# A minibinder against a bacterial DUF86 domain-containing protein

Target sequence: MALKFDALKAGKLLAAFRQAQKRLQDLARLPKEEFLTDPDKIGSAKYHFIVAIEAAIDLSNHIIARNNLRIPEDYADTFRILGEAGIFPPEFVTTLIKMTRFRNRLVHIYWDVDSDTLYNILVNGLKDLDAYLKAMGKFFTGNKEEPYC

Starting binder sequence: MSSSDESDQEYFDSLIKEIEENLPKLNDPDEIRKYLKKVGKSIKELKKIDNSDAHYLLGMAKILVSFYEEVLSQ

All structures and binding outcomes described here were predicted by computation, and none was measured.

## Helix 3 and its approaches

Trial 1 made the substitutions G59A and E70D in the binder's helix 3. If both were made, binding was likely to be better, and they were carried forward. G59 had only grazed target G137, F140 and T141, whereas the alanine made light contact with target L14, L133 and G137. The pose shifted: binder S52 moved its hydrogen bond from target D130 to Q25, binder H55 left target K138 and bonded to D130, and binder S66 settled against target F5. Position 70 had no lasting contact either way. Alanine favors a helix and could have filled a little hydrophobic space, but the substitutions were not tested apart.

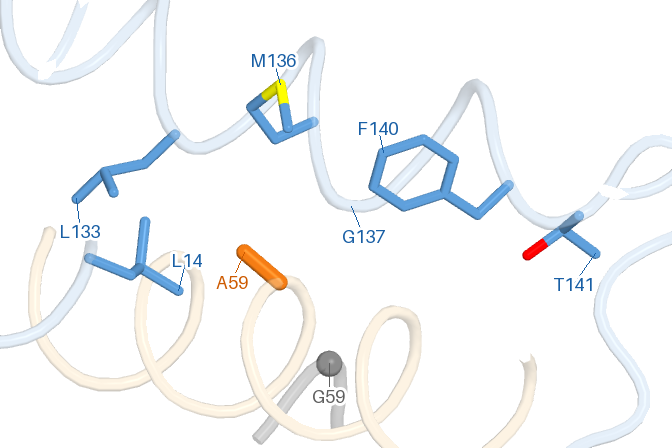
G59A near target L14, L133, G137 and F140, with the old side chain in gray, the new one in orange and target residues in blue. Each close-up shows one of several predicted models, with close polar atoms joined by dashes; only those that persist from model to model count as bonds in the text.

Trial 2 changed binder loops through N27Y and D50L. With these, the binder likely ranked far below the best design so far. It could not be placed reliably on the target. N27 had made no steady contact, but D50 had formed a salt bridge with target K134, which leucine cannot do. Losing that charge was a plausible cause, although N27Y may have contributed.

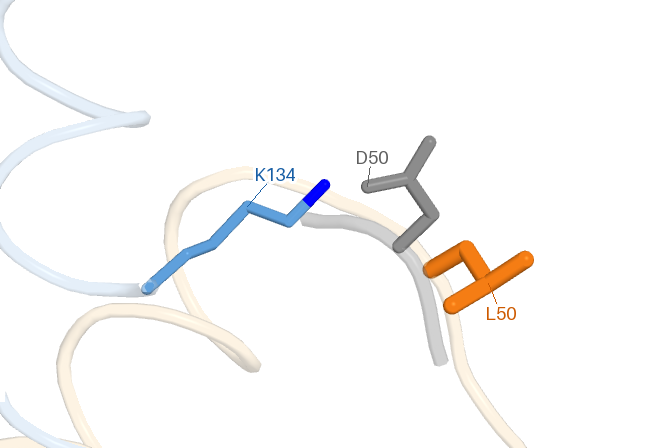
D50L beside target K134, with the variant laid onto the earlier design's pose.

In trial 3, with D53Y and A59T applied to helix 3, predicted binding was greatly reduced. No dependable pose emerged. Tyrosine removed the charge that binder D53 had paired with target R18, and threonine put a polar, branched group where A59 had approached target L14 and L133. Either could have upset the fit.

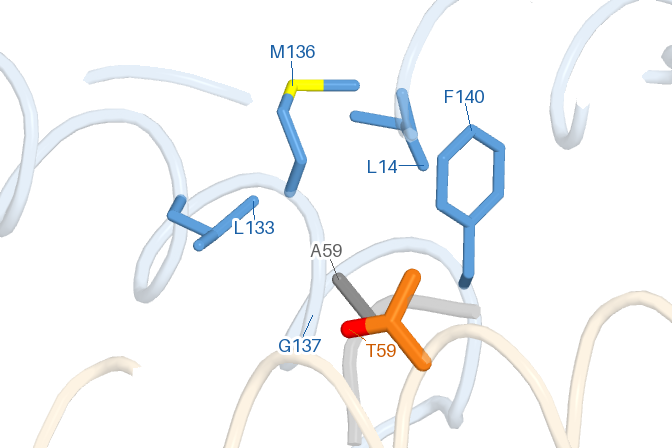
A59T among target L14, L133, M136, G137 and F140.

Trial 4 introduced I43Q in binder helix 2. On this prediction, the substitution would make binding weaker. The contacts did not explain it, since I43 had no consistent target partner and the variant's pose was uncertain. The isoleucine may have helped hold the binder's own helices together.

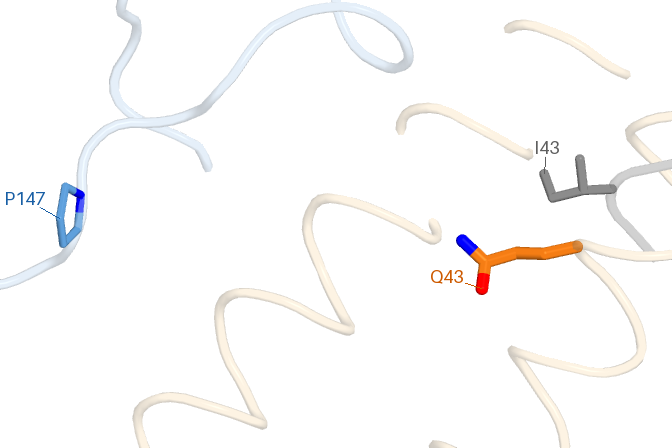
I43Q with target P147 nearby.

## Helix 3 across the target's helical face

Trial 5 tested F67Y, toward the end of helix 3. Given this substitution, the variant was expected to surpass the best design so far in binding, and the tyrosine was kept. Both rings lay against target A7, and binder P24 now also met target L8. The added hydroxyl showed no hydrogen bond to the target, so it may simply have suited a partly exposed edge of the interface.

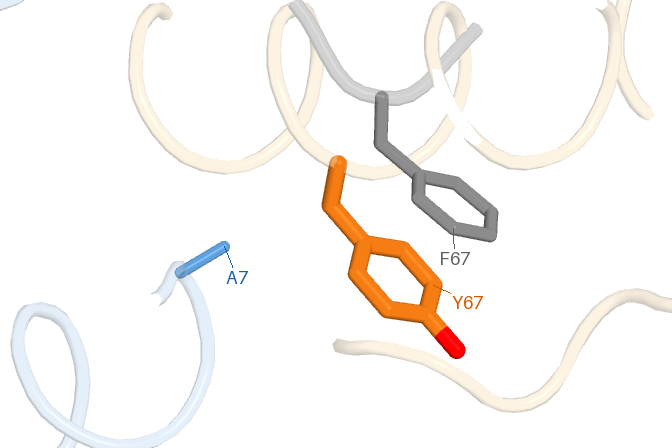
F67Y against target A7, with the old binder laid onto the new pose.

Trial 6 paired K62T with Y67L. If these were made, binding was likely to be much poorer. Binder K62 had hydrogen-bonded to the backbone of target G137 and lain along F140 and T141; threonine retained only F140. At position 67, leucine touched target L8 in place of A7. Binder P24 lost target L8, and target G11 exchanged binder M60 for L23. Threonine's branching is awkward in a helix, but this trial alone could not apportion the loss.

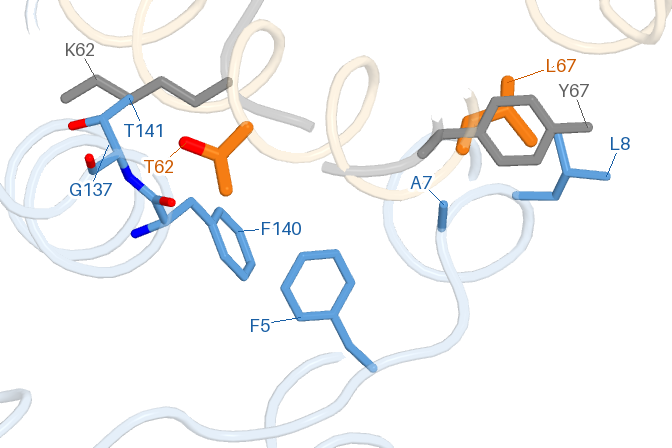
K62T and Y67L with target A7, L8, G137, F140 and T141.

Trial 7 combined H55Y and E69S, and with them the binder likely ranked far below the best design so far. H55 had hydrogen-bonded to target D130, whereas the longer tyrosine lay against target K134, G137 and K138 without that bond. Binder S52 turned from target R18 and Q25 to D130, and binder P24 lost target L8. Serine at 69 also gave up the glutamate's contact with target Y148. Both the rearranged polar network and that lost packing could have mattered.

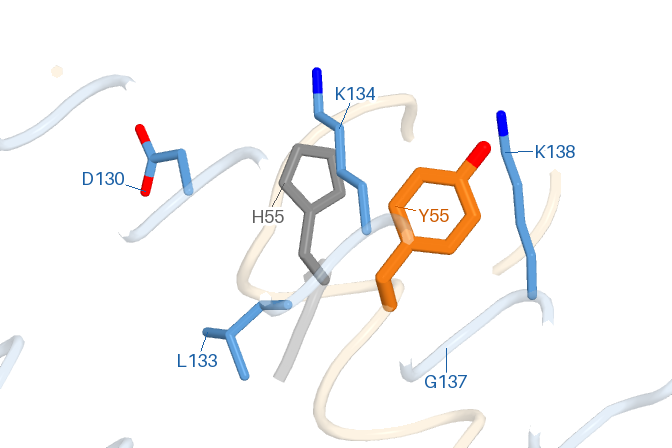
H55Y near target D130, K134, G137 and K138.

In trial 8, with Y67L applied alone, binding was presumably maintained, going by the prediction, and the design kept Y67. Leucine rested on target A7 as tyrosine had. Binder E20 picked up target A15 and Q19, and binder L23 reached target G11, while binder P24 and I63 lost target L8 and F5, respectively. An aromatic ring thus seemed dispensable here, which pointed to K62T, alone or in combination, as the trouble in trial 6.

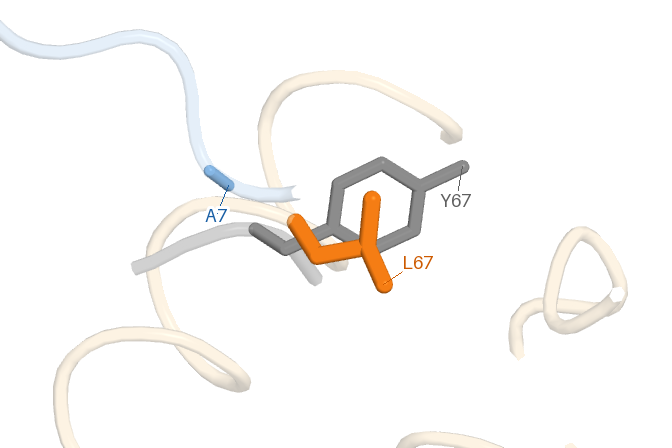
Y67L beside target A7.

Trial 9 made M60L in the middle of helix 3, which on this prediction would weaken binding. Methionine had lain across target G11 and A15, but leucine only brushed G11 and L14, and binder P24 again lost target L8. Glycine and alanine leave a shallow depression on a helix, and a long, flexible methionine probably reached into it more easily than a shorter, forked leucine.

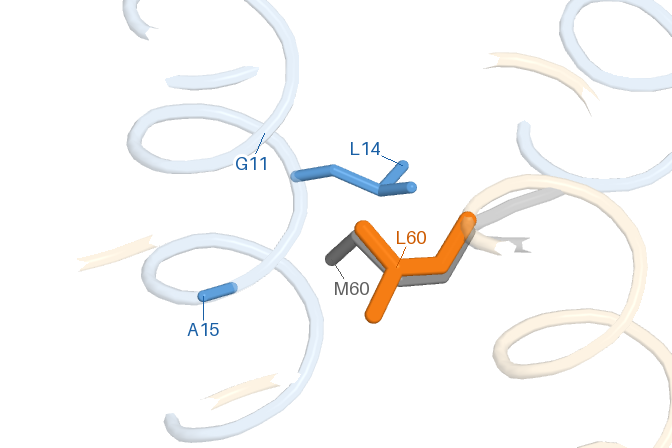
M60L opposite target G11, L14 and A15.

Trial 10 joined L26K, in a binder loop, with K62G. Given the pair, the variant was expected to bind better than the best design so far, and both were carried forward. Position 26 had no stable target contact before or after. Glycine gave up the lysine's hydrogen bond to target G137 and only skimmed F140 and T141. However, binder I43 now reached target T141 and binder I63 reached target L14, although binder P24 lost target L8. Removing the long side chain may have let the surfaces settle closer, but neither substitution was isolated.

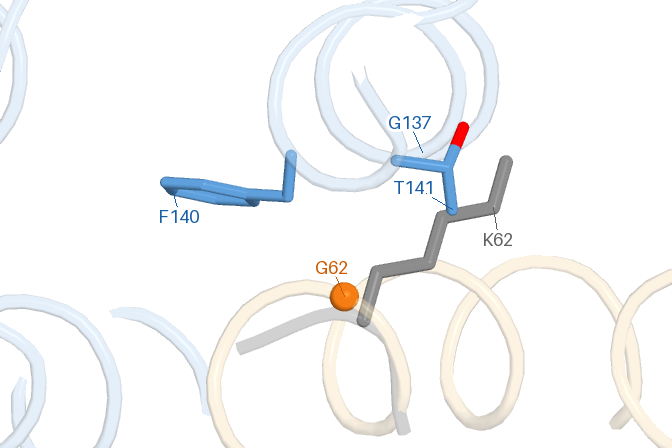
K62G facing target G137, F140 and T141.

## The polar edge and neighboring positions

Trial 11 brought H55D together with G62M. If both were made, binding was likely to be far poorer. Aspartate formed a salt bridge with target K134 but lost the histidine's hydrogen bond to target D130, and binder D53 gained a salt bridge with target K22. Methionine leaned on target F140, T141 and K144, while binder I43 and L58 both came away from T141. Its bulk may have propped apart surfaces that had met around the glycine.

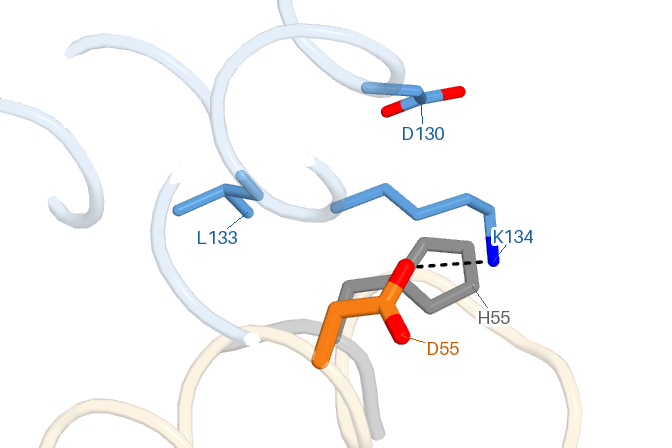
H55D with target D130, L133 and K134.

Trial 12 tried D53P and I63V. With these, the binder likely ranked alongside the best design so far, and neither was adopted. Proline lost the salt bridge to target R18. Valine still touched target A7, A10 and F140 but no longer G11 or L14. Binder S52 switched from target R18 to D130, and binder Y56 and M60 lost target L133 and L14, respectively. The contacts did not show why so much loss was tolerated, though proline is often comfortable in a helix's first turn.

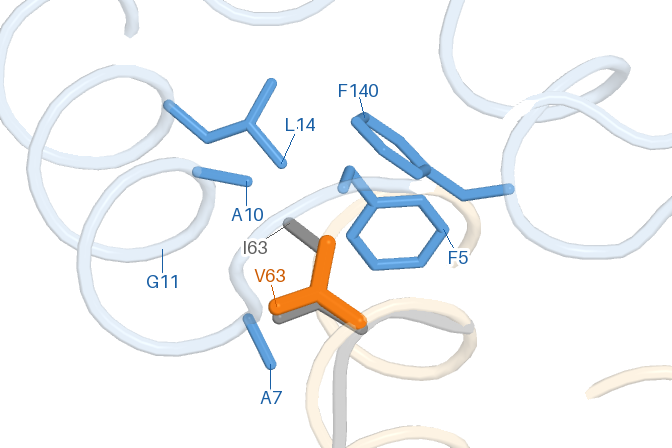
I63V among target A7, A10, G11, L14 and F140.

In trial 13, with H55D applied by itself, predicted binding was reduced. The aspartate stayed against target L133 and K134 and again formed a salt bridge with K134, but the hydrogen bond to target D130 disappeared, as did that between binder S52 and target Q25. A carboxylate probably sat poorly near the acidic D130. The loss was smaller than in trial 11, suggesting that G62M had added a cost there.

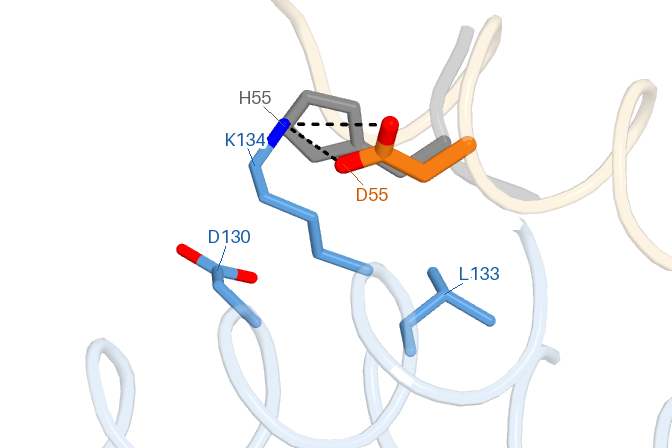
H55D alone, near target D130, L133 and K134.

Trial 14 placed I49K in the loop before helix 3 and L64P within the helix. On this prediction, they would make binding much weaker. Neither position engaged the target steadily, yet binder I63 lost target G11 and L14, and binder Y67 lost target A7. Binder K47 gained a hydrogen bond to the backbone of target K144. A mid-helix proline breaks backbone hydrogen bonding and could have displaced its neighbors, though an effect of I49K was not excluded.

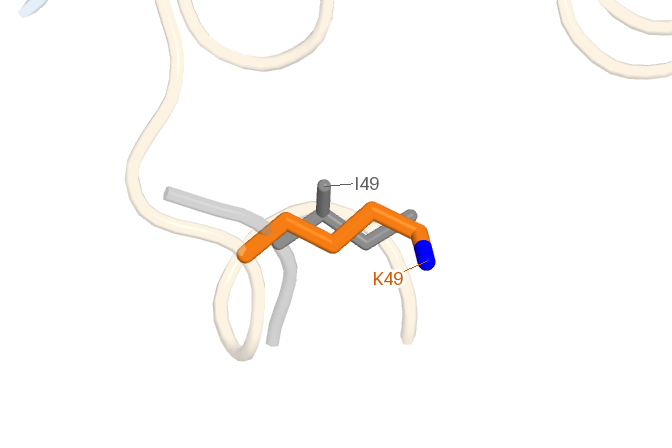
I49K, with no target residue close enough to be drawn.

## The hydrophobic center

Trial 15 combined A59Y and I63L. Given these, the variant was expected to fall far short of the best design so far in binding. Binder A59 had by now been resting on target M136. Tyrosine pushed in among target L14, L59, Y132, L133, M136, G137 and F140 and hydrogen-bonded to Y132. Meanwhile, leucine at binder position 63 kept only target A10 and F140, and binder Y56 lost target A15 and L133. The large ring may have won its contacts at the expense of the rest of the helix.

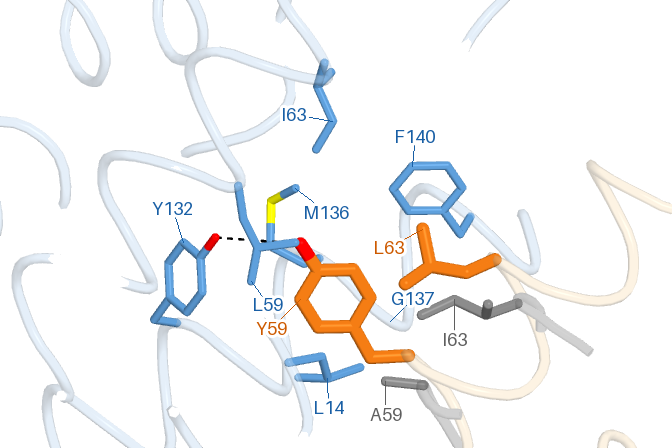
Binder substitutions A59Y and I63L with target L14, L59, Y132, M136 and F140.

Trial 16 paired A59Q with I63L. If these were made, binding was likely to be much poorer. The variant had no trustworthy pose from which to read contacts. Glutamine would have brought a long polar side chain into largely hydrophobic surroundings, but I63L was shared with the previous trial and could have contributed to both results.

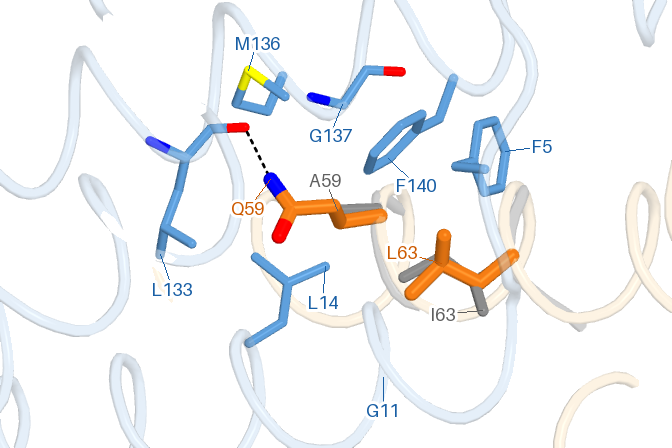
A59Q and I63L near target G11, L14, L133, M136 and F140.

Trial 17 tested A59V alone, and with it the binder likely ranked below the best design so far. Valine touched target L14, L133 and F140 as well as M136, but binder Y56 lost target A15 and L133, and binder M60 lost target G11. Even this modest extra bulk apparently lifted the neighboring side chains off the surface.

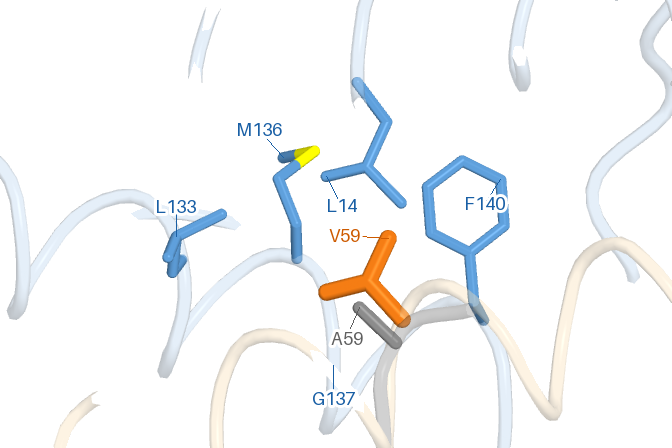
A59V among target L14, L133, M136 and F140.

## The interface as a whole

The overall best design came from trial 10 and carried L26K, G59A, K62G, F67Y and E70D. It was predicted to bind far better than the starting design, with a confidently modelled interface.

Final binder sequence: MSSSDESDQEYFDSLIKEIEENLPKKNDPDEIRKYLKKVGKSIKELKKIDNSDAHYLLAMAGILVSYYEDVLSQ

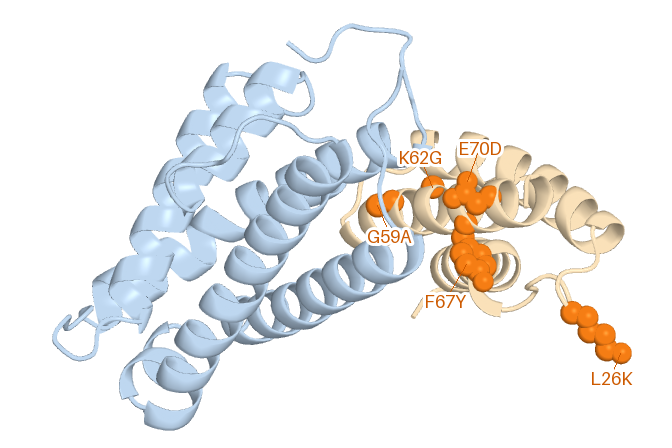
The whole final complex, with the target in pale blue, the binder in pale orange and side chains that differ from the start as orange spheres.

The predictions favored a binder helix lying close against the target's helical face. Binder Y56, M60 and I63 covered the largely hydrophobic stretch from target A7 to A15, with methionine preferred to leucine at 60. Binder I43 and L58 supported the fit at target T141, and binder S66 at target F5. Position 67 did best with tyrosine or leucine against target A7. Small residues were favored where the surfaces met closely: alanine at binder position 59 and, on less direct evidence, glycine at 62.

At the polar edge, the predictions favored binder H55 bonded to target D130, binder S52 bonded to target R18 and Q25, and probably binder D50 paired with target K134. The salt bridge from binder D53 appeared more expendable. They argued against anything bulkier than alanine at 59, an acid at 55 and glutamine at 43, and, from combined substitutions, against threonine or methionine at 62 and proline in the middle of helix 3. Extra contacts from one side chain were not favored when its neighbors lost their hold on the target.